Fitting a nanobody to a charged patch on a DinB family protein

Charged side chains are comfortable in water, and a binder that covers them has to offer something in exchange. That is the problem at this site on a DinB family protein from Bacteroidota, where a highly polar loop lies among helices. None of the binders here has been made or tested, and all structures and binding effects are predictions.

The target: MKTYCKQNLEEIKNLVAQLSNEQYTYASKLLSEATIGQHVRHILEFYQSVFNGLDSKIVNYDHRKRNLSIETDKDFAIQIMDSINTRLALEIADEPLVLEGNFCAEEGNQIQIKTTLFRELAYCLEHSIHHQALIKVGLLELNCASIIDETFGLAPATIRYKKECAQ

The starting nanobody: EVQLVESGGGLVQPGGSLRLSCAASGRTFSIQDFGWFRQAPGKGRELVASIQLEDGETYYPDSVEGRFTISRDNAKRMVYLQMNSLRAEDTAVYYCAALADISGNDDTIYWGQGTQVTVSS

Folding the sequences together gives this model.
Amino acid sequence: MKTYCKQNLEEIKNLVAQLSNEQYTYASKLLSEATIGQHVRHILEFYQSVFNGLDSKIVNYDHRKRNLSIETDKDFAIQIMDSINTRLALEIADEPLVLEGNFCAEEGNQIQIKTTLFRELAYCLEHSIHHQALIKVGLLELNCASIIDETFGLAPATIRYKKECAQ
Amino acid sequence: EVQLVESGGGLVQPGGSLRLSCAASGRTFSIQDFGWFRQAPGKGRELVASIQLEDGETYYPDSVEGRFTISRDNAKRMVYLQMNSLRAEDTAVYYCAALADISGNDDTIYWGQGTQVTVSS
């Protein structure tokens, strides 16, 4: 699990390193004025929520801390990606956690679900792949899509299927 | 909706100090994080300081670390940037910014109009 998260984050880091800060913060018309930086921030803050929940054994993505610098400073975002990757390299074993959240549109419906660290990391990876697909839209608008390969933002199963169908 | 108004810009000599202020109004309870940004002529906008509202944690890029200090007064809805040991390369328009939570999973950045800082002898 950890290896796949690290590889995915390294792919995102390599992209962000190639962008100017103007490109990183460009308000995309196709994304309803969202920026590549905004999507990167969402990816990284989910990982941070998991690691910040390890002491309490509780993960709550609704209560994640937001950090303006991740969205607006590509060099800081790279530092955070490096920090997450270091943390993933040092993590030793799966462990029980509680996922806490409100999955209702109404206030006051907080629930708790049994989960594990590796299950939440798998969710962070899937969440990352979703945002990478949106980042690709932003790159196409900027005419920068050449800096990523065709598999960027694709689920692993989709990549395996395409490899099987390639002649 | 959040409105941000900067003040305190002006002309200062190299090595001097200046304090910028940012007044926030409107839906300020939704603010999670404040930042100061600058934009020099012909350059992109860059972050120079940020502060998280919840725990007061700050961040500074290397170019200003040790010279600039961000602070806040939550009761007055104010954010400040103390700039010391100013250099010619610090000349820019300075913008206050706030990251505000629109809903539990949706947020946006609000920007002020900017205040000019000029470092020249």

Residues are numbered sequentially along each chain, without an antibody numbering scheme. Each variant is built on, and compared with, the best design so far, called the reference. Substitutions are always in the binder.

Is D33S, in CDR1, a neutral change? The starting design has no dependable placement on the target, so D33 has no contacts to describe. The change is predicted to be beneficial, and the variant becomes the reference. S33 hydrogen-bonds to the backbone of target L68, which probably suits a small, uncharged hydroxyl better than a carboxylate.

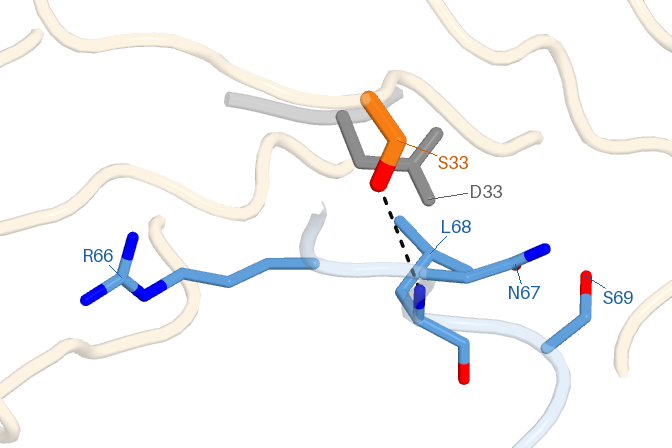
D33S beside target R66, N67, L68 and S69, with the old side chain gray, the new one orange and target residues blue. Throughout, dashed lines are the polar contacts of just the one model drawn; a bond that most other predictions lack is treated as absent in the text.

What does G35D/G104S do to the complex? G35 in CDR1 grazes target L68, and the backbone of G104 in CDR3 hydrogen-bonds to target R66. The pair greatly weakens predicted binding, leaving no reliable pose. A charge beside a leucine is a plausible culprit, but the two effects cannot be separated.

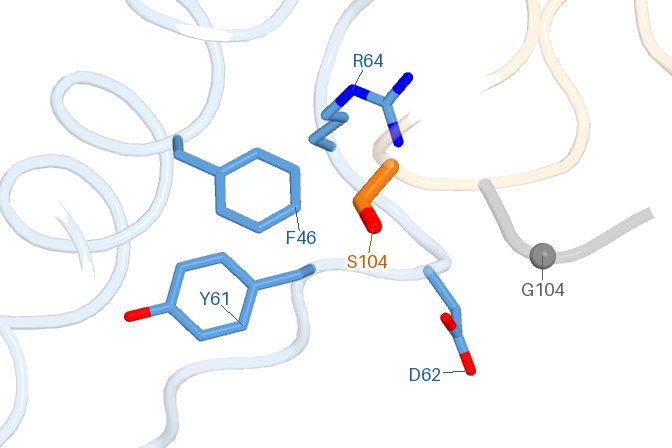
G104S laid onto the reference pose, near target F46, Y61, D62 and R64.

Does L99I improve binding? L99 in CDR3 rests against target R41, R66, N67 and L68. No, the prediction is a large regression, with no settled binding position. Isoleucine is just as greasy but branches closer to the backbone, so shape seems to matter here.

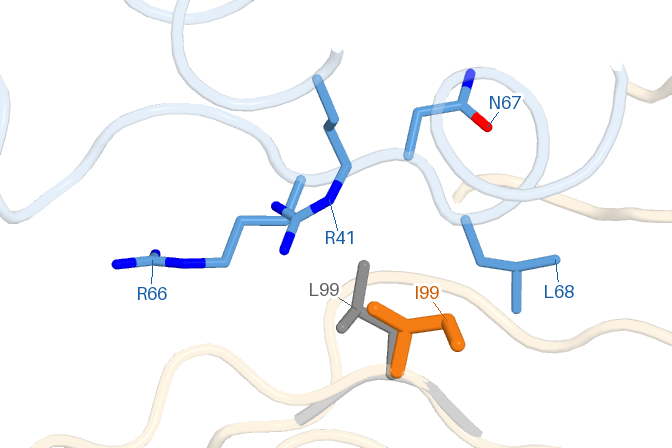
L99I laid onto the reference pose, among target R41, R66, N67 and L68.

Does Y59F bind more tightly or more loosely? Y59 in CDR2 lies against target D73 and F76 and hydrogen-bonds to D73. The variant is expected to bind far more loosely, and its placement becomes uncertain. Only the hydroxyl is removed, which suggests that the bond to D73 is important.

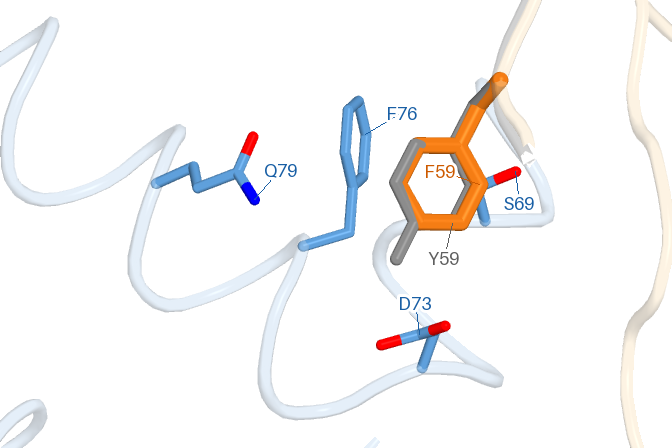
Y59F laid onto the reference pose, near target S69, D73, F76 and Q79.

Is Q32D neutral for binding? Q32 in CDR1 leans on target R66. No, it is computed to help, and it is carried forward. D32 keeps that contact and adds a salt bridge to the arginine, the likely source of the gain. Binder I109 also settles against target L68.

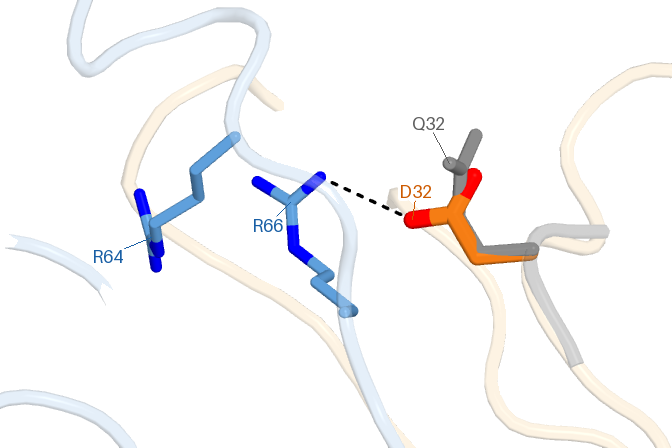
Q32D with target R64 and R66.

How does D32K/D101N affect the strength of the complex? Both D32 and CDR3's D101 touch target R66 and form salt bridges with it. The modelled complex is much weaker and has no trustworthy pose. Reversing one charge and erasing the other presumably leaves the arginine poorly compensated, though neither change is tried alone.

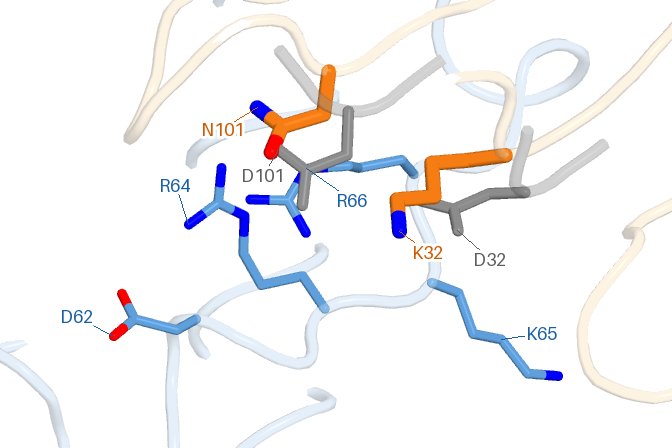
D32K/D101N with target D62, R64, K65 and R66.

Is S50P an improvement? S50 in CDR2 hydrogen-bonds to target S69. No, predicted binding falls sharply, and the nanobody no longer finds a clear position. Proline lacks the hydroxyl and may also distort the strand that carries it.

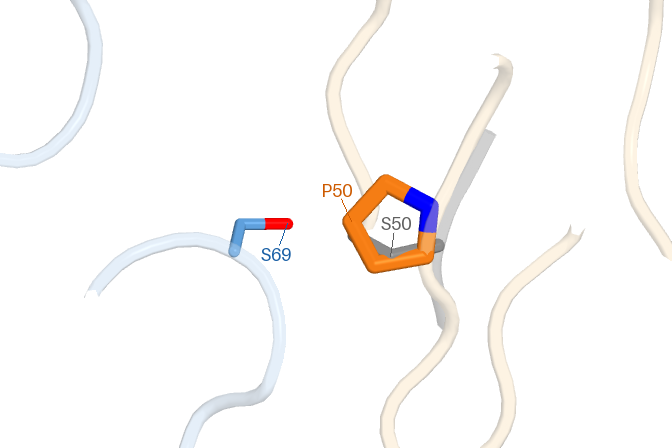
S50P laid onto the reference pose, next to target S69.

Is the hold tighter or looser with Y59S/L99D? Y59 now contacts target S69 as well as D73 and F76, while L99 still sits among target R41, R66, N67 and L68. It is predicted to be far looser, without a credible pose. Serine gives up the ring's reach, and aspartate puts a charge where leucine fitted. Either could be enough, since gentler changes at both positions also fare badly.

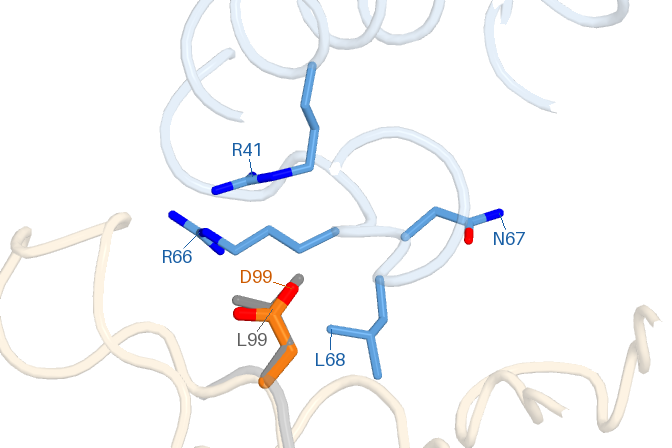
L99D laid onto the reference pose, among target R41, R66, N67 and L68.

Does N105L/D107S, in CDR3, leave binding unchanged? N105 brushes target H42, F46, D62, R64 and R66. D107 forms salt bridges with target R41, R64 and R66, although it also lies near the like charge of E71. The pair is strongly detrimental in the prediction. L105 only skims H42 and R64, S107 is left with a hydrogen bond to R41, and binder L99 loses contact with R41. The missing salt bridges are the likeliest cause, although L105 may contribute.

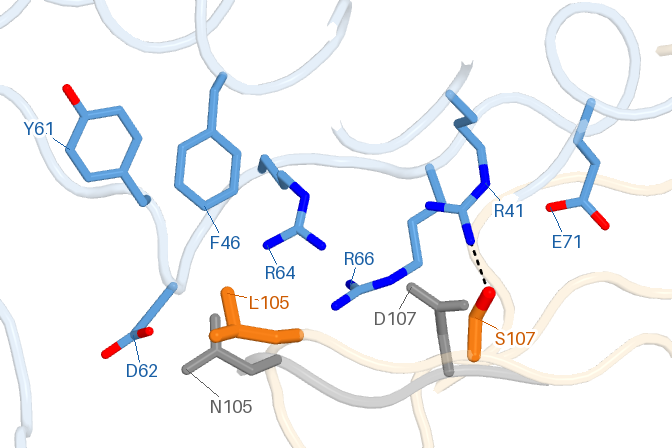
N105L/D107S with target R41, F46, Y61, D62, R64, R66 and E71.

What does D101E/N105W do to the complex? D101 pairs with target R66, and N105 has only the light contacts just described. Together they strengthen computed binding, giving a new reference. E101 preserves the salt bridge, while W105 just reaches target R64 and N102. These contacts do not explain the gain or show which substitution supplies it.

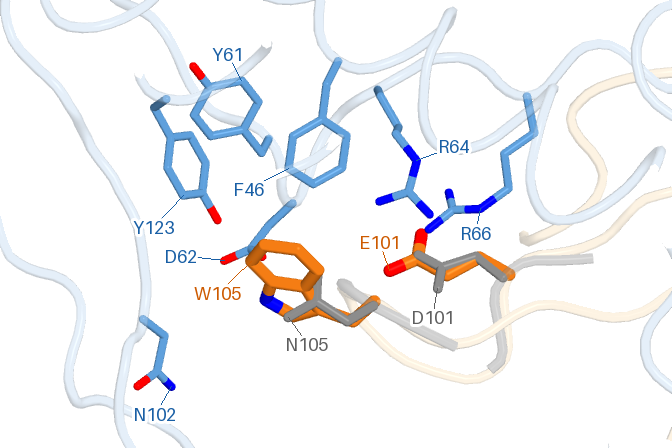
D101E/N105W with target F46, Y61, D62, R64, R66, N102 and Y123.

Does S33N/G104S represent an improvement? In this reference, S33 hydrogen-bonds to the backbone of target R66 and L68, and G104 lightly touches target D62, R64 and R66. No, it is a large predicted regression. N33 keeps the backbone bonds and presses on L68, while S104 meets D62 and bonds to R66 through its backbone. Binder Q52 and E57 pick up target K65, but E54 loses it, and L99 loses target R41. The added bulk may shift the fit, though the responsibility of each change is unclear.

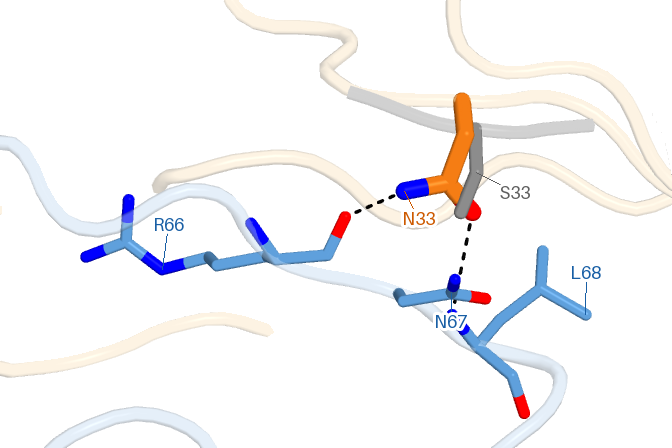
S33N with target R66, N67 and L68.

Does S50D/G104S bind more tightly or more loosely than the reference? S50 bonds to target S69, and G104 has the same glancing contacts. Much more loosely, according to the prediction. D50 still bonds to S69, including its backbone, and S104 lies against target D62, but binder S33 loses its bond to the L68 backbone. Every variant containing G104S has done badly, which makes it a suspect, but it never appears alone.

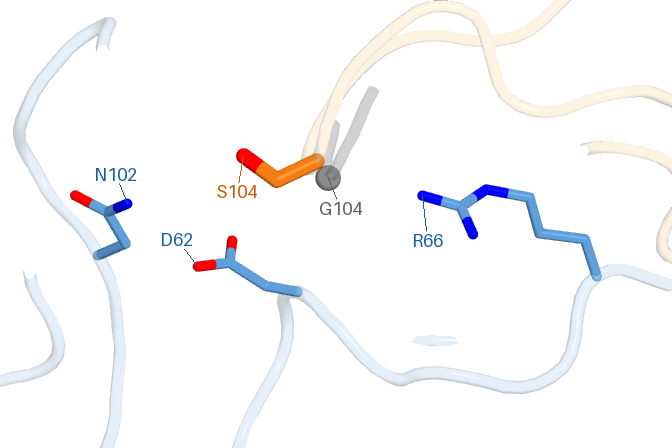
G104S with target D62, R66 and N102.

Is S33D, restoring the original residue, a neutral change? S33 is bonded to the backbone of target R66 and L68. No, it lowers predicted affinity. D33 touches N67 and L68 and keeps the L68 bond, but loses the one to R66. Binder Q52 and E54 also let go of target N67 and K65, respectively. This supports the idea that a small, uncharged group fits this stretch of backbone better.

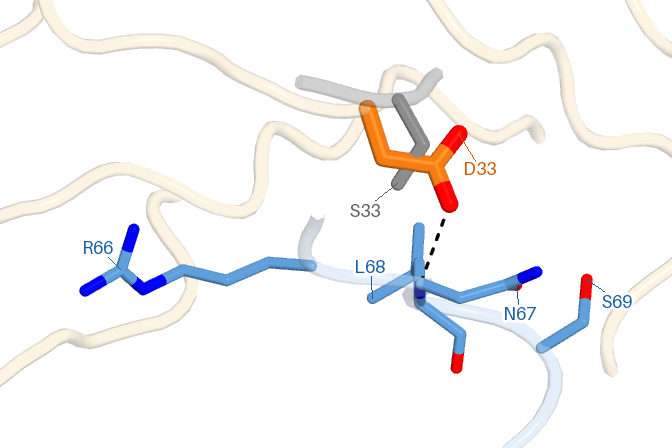
S33D with target R66, N67, L68 and S69.

What does E57T/A97G do to binding strength? E57 in CDR2 has no lasting contact with the target, and A97 in CDR3 grazes target L68. The pair strengthens the modelled complex and is kept. T57 still has no steady partner, G97 still grazes L68, and binder I109 loses its contact with that leucine. The contacts offer no explanation for the gain.

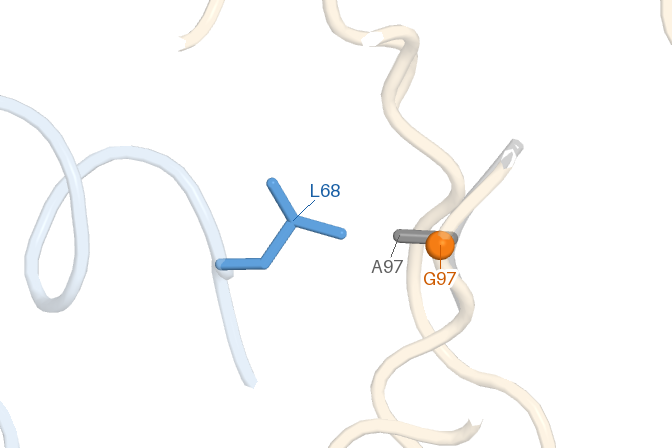
A97G beside target L68.

Is F34Y/E54D an improvement? F34 in CDR1 makes faint contact with target L68, and E54 in CDR2 rests on target K65. No, predicted binding is about the same, so the reference stays. Y34 remains marginal, while D54 adds a salt bridge to K65. That bridge may do little more than replace interactions with water.

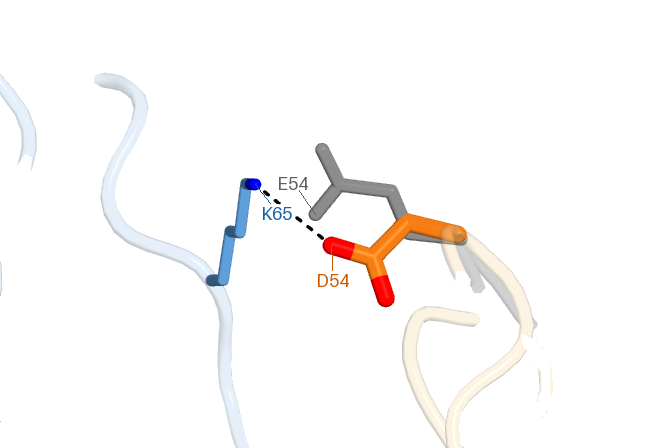
E54D beside target K65.

Does G104P tighten or loosen binding? The backbone of G104 hydrogen-bonds to target R66. Neither, as the variant is expected to bind about as well, and it is not adopted. P104 touches target D62 and makes backbone bonds to R64 and R66, while binder W105 loses a hydrogen bond to D62. The gains and the loss may cancel. Glycine is evidently not essential, so the trouble with the serine variants is unlikely to be side-chain size alone.

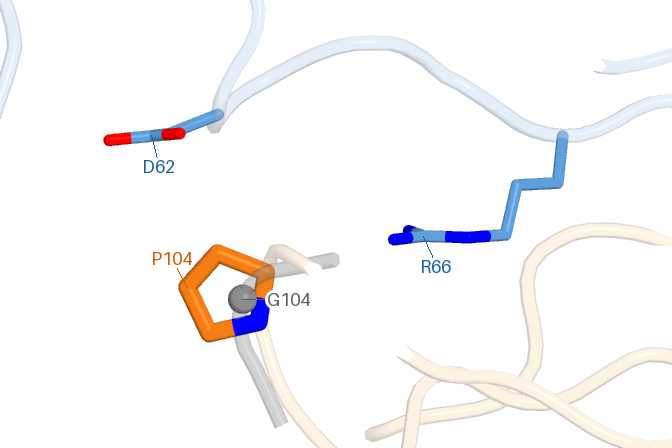
G104P with target D62 and R66.

The best design overall carries Q32D/D33S/E57T/A97G/D101E/N105W. It is predicted to bind far better than the start, with a confidently modelled interface.

Its sequence: EVQLVESGGGLVQPGGSLRLSCAASGRTFSIDSFGWFRQAPGKGRELVASIQLEDGTTYYPDSVEGRFTISRDNAKRMVYLQMNSLRAEDTAVYYCGALAEISGWDDTIYWGQGTQVTVSS

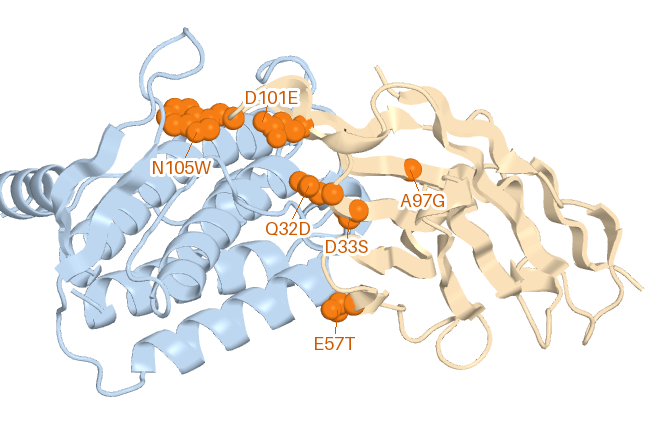
The final complex, with the target pale blue, the binder pale orange and side chains that differ from the start as orange spheres.

The predictions favor a binder that surrounds the target's arginines with acidic side chains: D32 and E101 for R66, and D107 for R41, R64 and R66. They also favor a small hydroxyl at binder position 33 against the loop backbone, leucine at 99 beside target L68, serine at 50 for target S69, and tyrosine at 59 for target D73 and F76. Glycine or proline serves at 104, next to W105, which bonds to target D62. In the binder's framework, F37 covers target L68 and T72, L47 meets S69, and the G44 backbone bonds to E22, though none of these is varied.

The changes to avoid, on the same predictions, are stripping away those acids, putting aspartate at 33, reshaping L99, removing the Y59 hydroxyl and placing proline at 50. Serine at 104 and aspartate at 35 or 50 deserve caution, but are seen only alongside other substitutions.